Antibody Fv replacements against bacterial ribosomal protein bL17

The target was the bacterial large ribosomal subunit protein bL17: MPHRVAGRKLSRTHAHRVSMLGNLAVAIIRYEKVKTTEAKAKEVRGMVDGMITLAKRGDLHARRQLVSKMPHEPIIVEKLMSELAGKYSDRTSGYTRIVKLGQRLGDSAAMVQIELV

The starting Fv, with heavy (HC) and light (LC) chains each numbered sequentially, was: VH: DVQLQESGPSLVKPSQTLSLTCSVTGDSIKSAAWSWIRKFPGNRLEYMGYVAHSGKTGYNPSLKSRISITRDTSKNQYYLDLNSVTTEDTATYYCANYFLSYWGQGTLVTVSA VL: DIVLTQSPATLSVTPGNSVSLSCRASQSVNLFFHWYQQKSHESPRLLIKAVNTLDSGIPSRFSGSGSGTDFTLSINSVETEDFGMYFCQQSLDYPFTFGGGTKLEIK

The predicted pose of the binder on its target:
Amino acid sequence: MPHRVAGRKLSRTHAHRVSMLGNLAVAIIRYEKVKTTEAKAKEVRGMVDGMITLAKRGDLHARRQLVSKMPHEPIIVEKLMSELAGKYSDRTSGYTRIVKLGQRLGDSAAMVQIELV
Amino acid sequence: DVQLQESGPSLVKPSQTLSLTCSVTGDSIKSAAWSWIRKFPGNRLEYMGYVAHSGKTGYNPSLKSRISITRDTSKNQYYLDLNSVTTEDTATYYCANYFLSYWGQGTLVTVSA
Amino acid sequence: DIVLTQSPATLSVTPGNSVSLSCRASQSVNLFFHWYQQKSHESPRLLIKAVNTLDSGIPSRFSGSGSGTDFTLSINSVETEDFGMYFCQQSLDYPFTFGGGTKLEIK
């Protein structure tokens, strides 16, 4: 959801953050385990769950929505449609878990591993 | 290892329904999506459609309402029905997984009077 | 439908030499582009997915490049087992479509 406060600076910062979170979501689907900050993991969790929920529909419209969200990630679209949709067919939610890893030395950020269940 | 094998008649008369079976071993068809592809004389490949893990399907518009892809998870098989065939449906038919990384051996079906 | 045009139709090469096969899409397919090999009396085999990612078990002499509408399959130092048909395929949108093929044959 875009939020406009001070115009283009916030829009550029928002676009950078959306792109970063999108790349994180793709990495979680690709590698199934990713280390990141707790803040990023909580924010991206909904995005990953939404991608899997969409793939579970299995129809062409759902595929087109996934392609639109990830125009440069055909392998991820395919993995969602052909593997993960079936893997989680009997589950209605909760496709990820977050495991706490402690603090990063540089900035003391709370670090976690977010992984597909 | 996942293996796919097509079976069915090699000769079908015009106006009849072409019916093929794909038998899958080494994995359960329930948890994945599966495709049919055909190769015409002259080396032209055509993606025909798929059946998803949910049983939903997506078909090539060129086949419109002539095509039906179904499955039987208890037999670990999925099926192609192509109605109202003509000689232009003569081709080698392949089953494959959704991403087309595993293919069956193919079966030639000739449509002839 | 997205049309894929492959060239050349036939490519003759002496084993040990390198070759490139071309595929052009009628519109951008971004990275939703793949290469297949089909040897005589065999089924198609996925070689390269997403433009440049080798499928499991594919020798490193195969490589893919390109983006958008123009794509290339390269085979460095062709081996005798490489002769056969090569097809490109797009998966950007339905229906998925294939190119007409390039036959790689011994010179």

Every structure and binding outcome here was a computed prediction, with no affinity measurement behind it.

Round 1 combined HC F99P with LC F96P and left predicted binding about the same, so the starting Fv remained the parent sequence. In CDR-H3, proline rested against target Glu78 as phenylalanine had, while in CDR-L3 it gave up the ring's contact with target Arg63. LC Asp93 lost its salt bridge to target Arg64, but rearranged hydrogen bonds from CDR-H2 may have compensated.

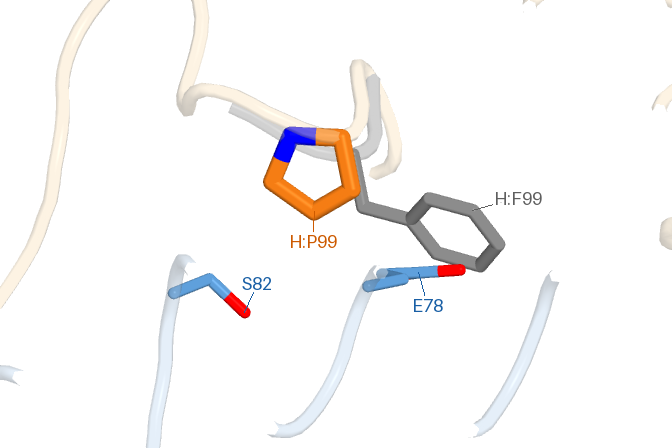
HC F99P, with the old side chain gray, the new one orange, and target Glu78 and Ser82 blue. These views use one predicted model apiece and draw its polar contacts as dashes; the text counts only contacts that most of the models share.

Round 2 paired LC L31F with LC F32L and gave a far poorer predicted binder. In CDR-L1, Leu31 had touched target His72 and Pro74, and Phe32 had covered target Val67, Pro71, Pro74 and Val77. The variant could not be placed reliably. Removing the ring from that hydrophobic patch was a plausible cause, but neither replacement was tested alone.

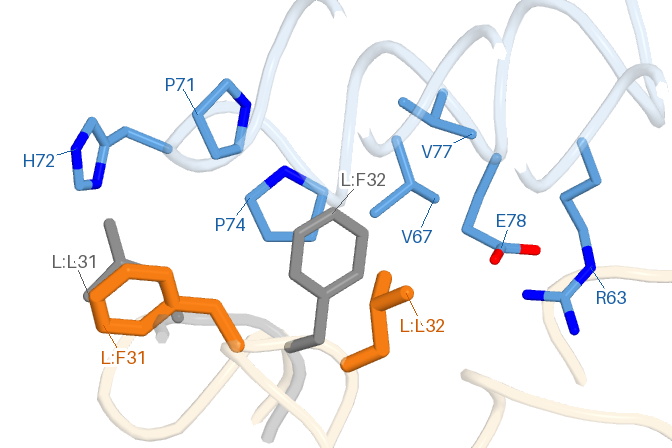
LC L31F and F32L near target Val67, Pro71, His72, Pro74 and Val77.

In round 3, HC F99M was predicted to be advantageous and entered the parent sequence. Methionine kept the contact with target Glu78 and also reached Ser82. Its flexible side chain may have followed the helix surface more closely than a rigid ring could.

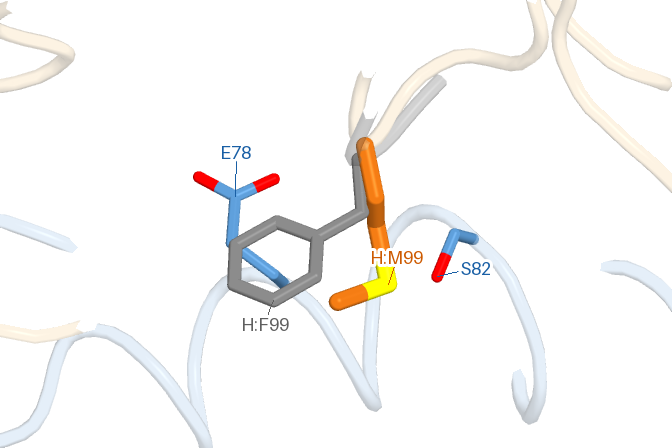
HC F99M beside target Glu78 and Ser82.

Round 4 brought in HC S31K and LC Y94F, producing a better predicted binder, and both were kept. In CDR-H1, lysine retained serine's contact with target Gly86 and added a salt bridge to Asp90. In CDR-L3, phenylalanine lay against target Leu60 as tyrosine had, while LC Asp93 lost its salt bridge to target Arg64. This round alone could not divide the credit.

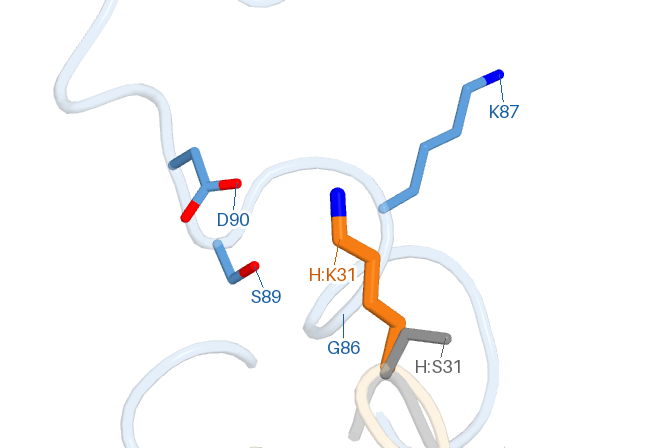
HC S31K with target Gly86, Lys87, Ser89 and Asp90.

HC S54N, in round 5, made a better predicted binder and became part of the parent sequence. Serine in this CDR-H2 position had hydrogen bonded to the backbone of target Arg57, and the longer amide reached the backbone of Lys56 as well. HC Lys31 also gained a hydrogen bond to target Ser89. The added polar contacts probably accounted for the gain.

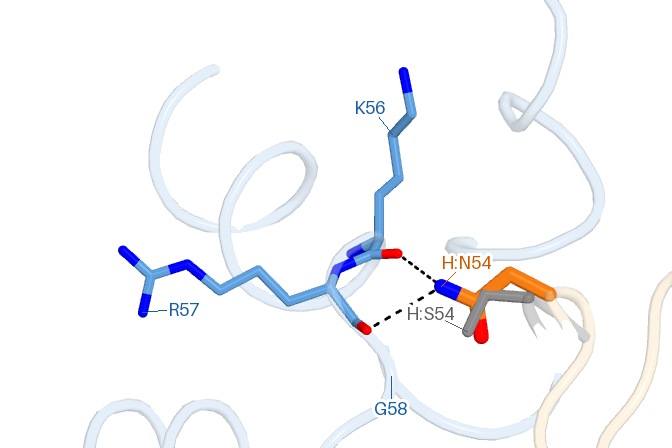
HC S54N beside target Lys56, Arg57 and Gly58.

Round 6 tried LC L31P, which was predicted to be tolerated but was not adopted. Proline preserved leucine's contacts with target His72 and Pro74. LC Asn30 lost a hydrogen bond to the target Pro71 backbone, LC Phe32 left target Val77, and HC Lys31 released target Ser89, all at no apparent cost.

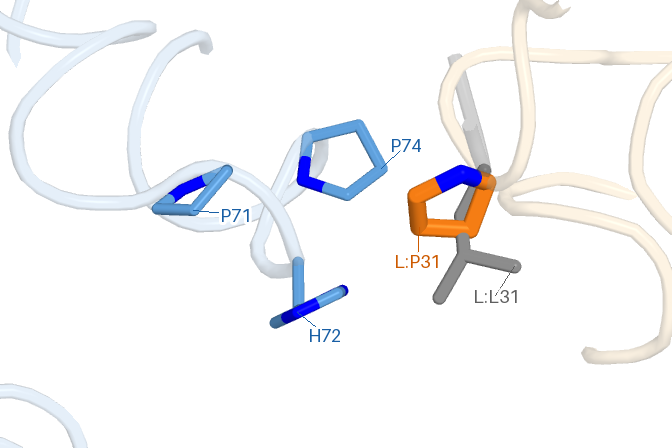
LC L31P near target Pro71, His72 and Pro74.

With HC Y50F in round 7, predicted binding was essentially unchanged, and the parent sequence stood. Removing this CDR-H2 hydroxyl removed hydrogen bonds to the backbone of target Gly58 and Leu60, but the ring stayed on Leu60. Either those bonds mattered little, or a new salt bridge from HC Lys56 to target Asp59 offset them.

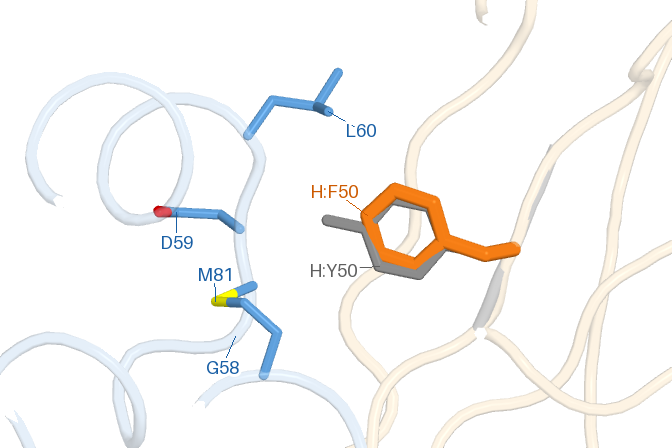
HC Y50F with target Gly58, Asp59, Leu60 and Met81.

Round 8, HC Y98D, was predicted to be damaging. The CDR-H3 tyrosine had hydrogen bonded to target Arg63 and lain across Met81 and Ser82. Aspartate touched and hydrogen bonded to Ser82 but lost the others, and its charge sat close to target Glu78. Repulsion and reduced packing probably both contributed.

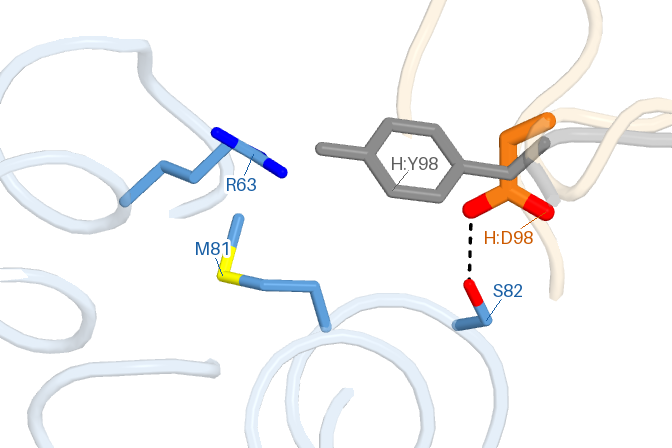
HC Y98D near target Arg63, Met81 and Ser82.

In round 9, LC S91D yielded a far poorer predicted binder. This CDR-L3 position kept its backbone hydrogen bond to target Arg63 and even added a salt bridge to it, while LC Thr53 left target Ile75 and HC Lys31 left target Ser89. Those contacts did not explain so large a drop. One possibility was the cost of burying a carboxylate near target Glu78.

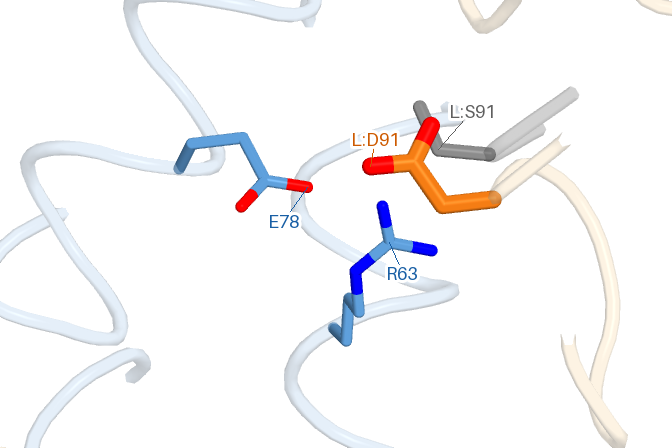
LC S91D with target Arg63 and Glu78.

Round 10 tested the reversal LC F94Y, an equally good predicted binder, and phenylalanine stayed. Either ring sat on target Leu60, so the hydroxyl seemed unimportant. That pointed to HC S31K as the likelier source of the gain in round 4.

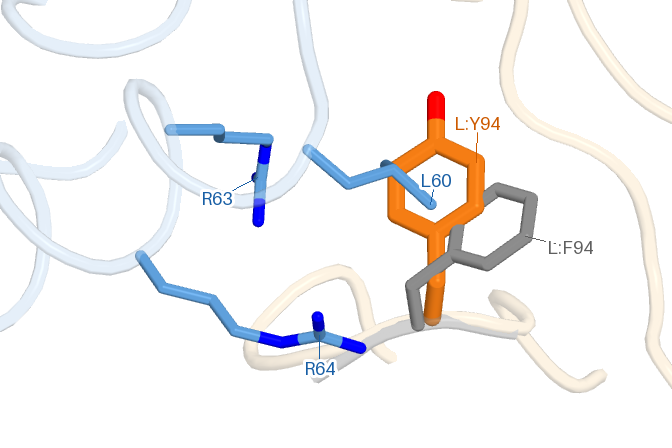
LC F94Y beside target Leu60, Arg63 and Arg64.

LC S91A, in round 11, was predicted to be tolerated, without displacing the parent sequence. The hydrogen bond to target Arg63 came from the backbone and so survived, and LC His34 gained one to target Glu78. Together with round 9, this suggested that the position suited a small, uncharged residue, with or without a hydroxyl.

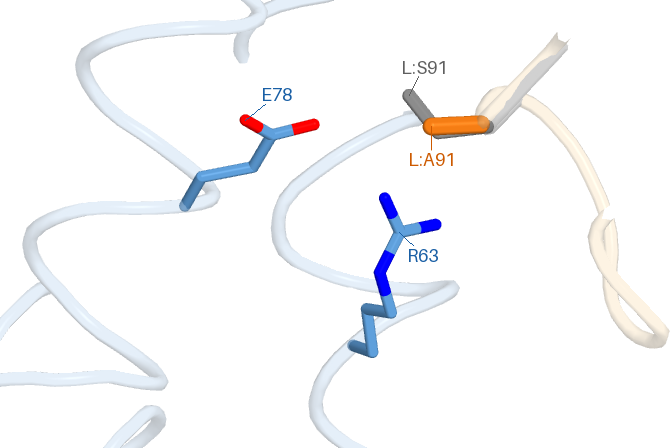
LC S91A near target Arg63 and Glu78.

Round 12 introduced LC F94E, and the result was a poorer predicted binder. Glutamate still touched target Leu60 and formed a salt bridge with Arg64. An exposed charge pair was apparently a poor trade for an aromatic face against the leucine.

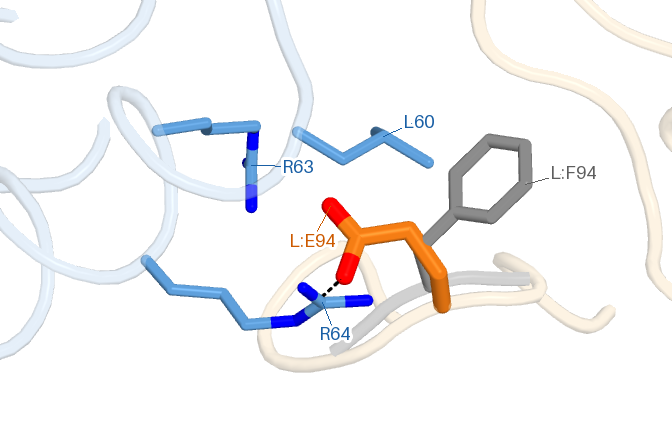
LC F94E with target Leu60, Arg63 and Arg64.

In round 13, HC H53T was predicted to be damaging. The CDR-H2 histidine had contacted target Lys56, Ala85 and Gly86 and hydrogen bonded to the Lys56 backbone. Threonine held only Ala85 and Gly86, probably being too short to span the site. HC Lys31 also slipped off target Gly86, and HC Tyr50 lost its hydrogen bond to target Leu60.

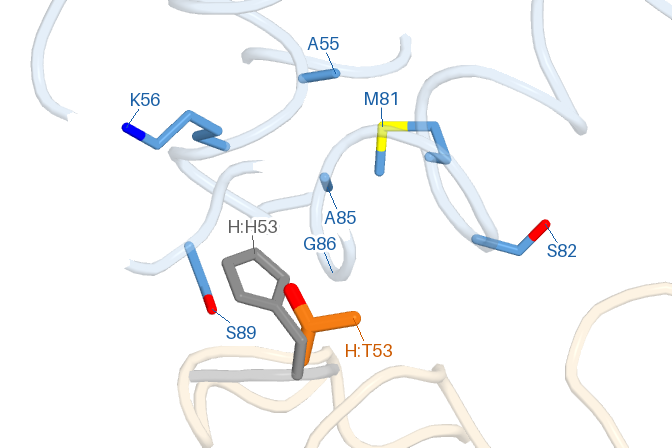
HC H53T among target Lys56, Ala85, Gly86 and their neighbors.

Round 14, HC Y98W, made no real difference to predicted binding and was not carried forward. Tryptophan kept the packing on target Met81 and Ser82, extended it to Arg63 and Glu78, and hydrogen bonded to Glu78 instead of Arg63. Given the aspartate result, a large aromatic seemed to matter more than any particular hydrogen bond.

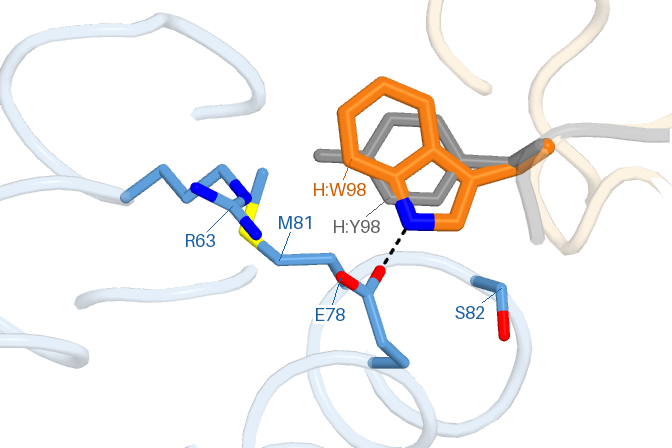
HC Y98W with target Arg63, Glu78, Met81 and Ser82.

HC N54G gave a poorer predicted binder in round 15. Without a side chain, the position lost its hydrogen bonds to the backbone of target Lys56 and Arg57, and HC Ala52 came away from target Gly58. HC Lys56 picked up that glycine, apparently without making up for the missing amide.

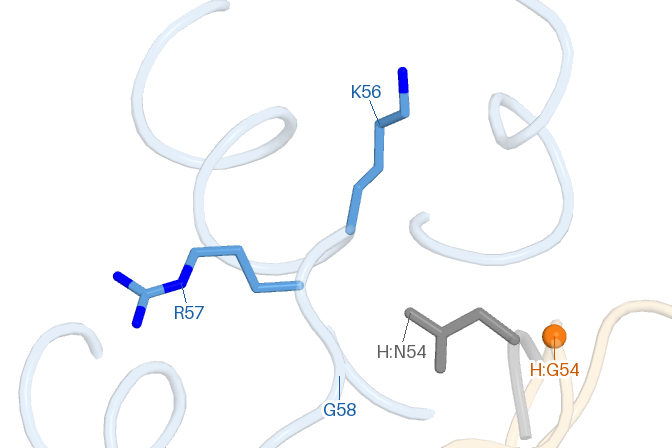
HC N54G beside target Lys56, Arg57 and Gly58.

In round 16, LC T53E was predicted to be neutral, so the parent sequence was retained. The CDR-L2 threonine had leaned on target Ile75, whereas glutamate only grazed Ile75 and target Arg30. That packing therefore seemed to contribute little.

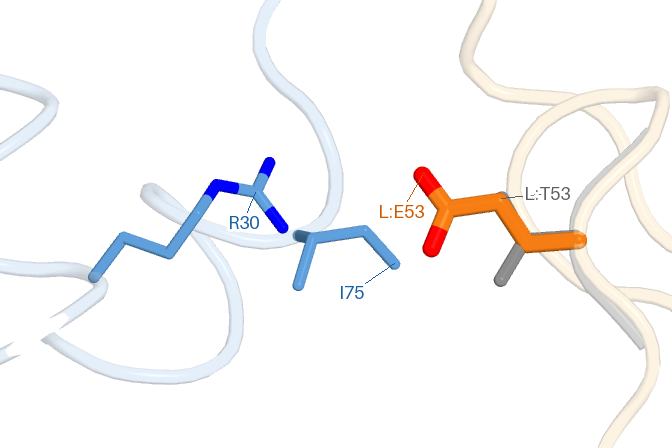
LC T53E near target Arg30 and Ile75.

Round 17 combined HC N54K and LC F94W, a pair predicted to be damaging. Lysine left the backbone of target Lys56 and Arg57 for Ser89 and a salt bridge with Asp90, while tryptophan stayed on target Leu60. HC Tyr50, HC Ala52 and LC Asn30 also lost contacts. Losing the asparagine fitted round 15 as an explanation, but the bulkier ring could have contributed.

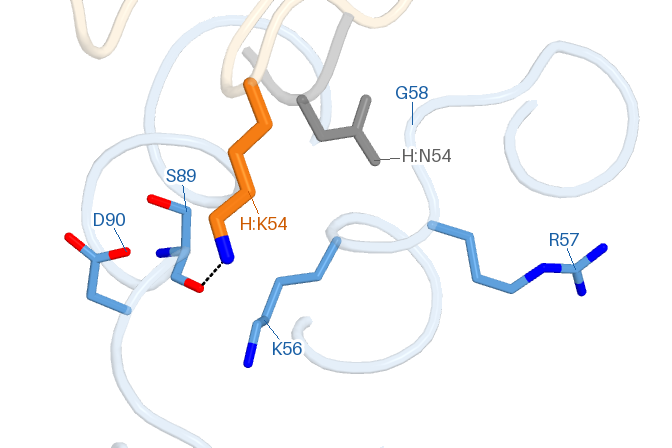
HC N54K with target Lys56, Arg57, Ser89 and Asp90.

Round 18 tried LC T53S, which was predicted to be tolerated but brought no gain and was not kept. Lacking threonine's methyl group, serine only brushed target Ile75, again suggesting a dispensable contact.

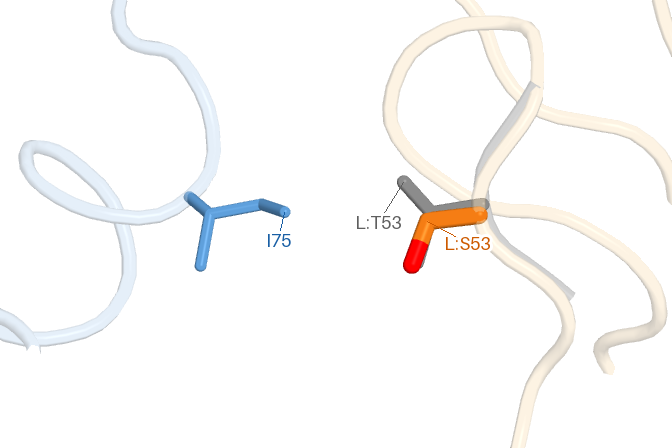
LC T53S beside target Ile75.

The best design overall was the parent sequence from round 5, carrying HC S31K, S54N and F99M with LC Y94F. It was a far better predicted binder than the start, with a confidently modelled interface: VH: DVQLQESGPSLVKPSQTLSLTCSVTGDSIKKAAWSWIRKFPGNRLEYMGYVAHNGKTGYNPSLKSRISITRDTSKNQYYLDLNSVTTEDTATYYCANYMLSYWGQGTLVTVSA VL: DIVLTQSPATLSVTPGNSVSLSCRASQSVNLFFHWYQQKSHESPRLLIKAVNTLDSGIPSRFSGSGSGTDFTLSINSVETEDFGMYFCQQSLDFPFTFGGGTKLEIK

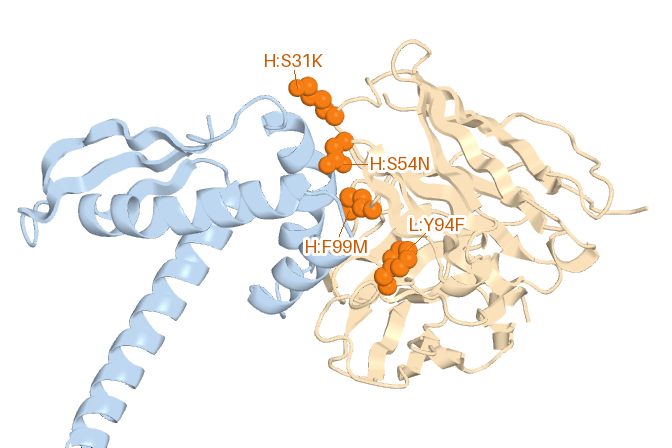
The whole final complex, with the target pale blue, the binder pale orange, and side chains that differ from the start as orange spheres.

On the heavy chain, the predictions favored polar side chains with the reach to engage the target backbone: HC Asn54 at target Lys56 and Arg57, and HC His53 spanning from target Lys56 to Ala85 and Gly86. They also favored a large aromatic at HC 98 over target Met81 and Ser82 and, by inference, lysine at HC 31 facing target Asp90. Methionine was preferred to phenylalanine at HC 99, although it was not among the final model's steady contacts.

Around target Leu60, the models favored phenylalanine or tyrosine at HC 50 and LC 94. Target Arg63 was held by the backbone of LC 91 and 92, with serine or alanine suiting position 91. LC Phe32 on the target's Val67 to Val77 patch looked worth preserving, while LC 53 was permissive.

The predictions argued against shortening HC 53, removing the amide at HC 54, or placing acids at HC 98, LC 91 or LC 94. Although target Arg63 and Arg64 offered salt bridges, the acidic replacements that formed them gave poorer predicted binders.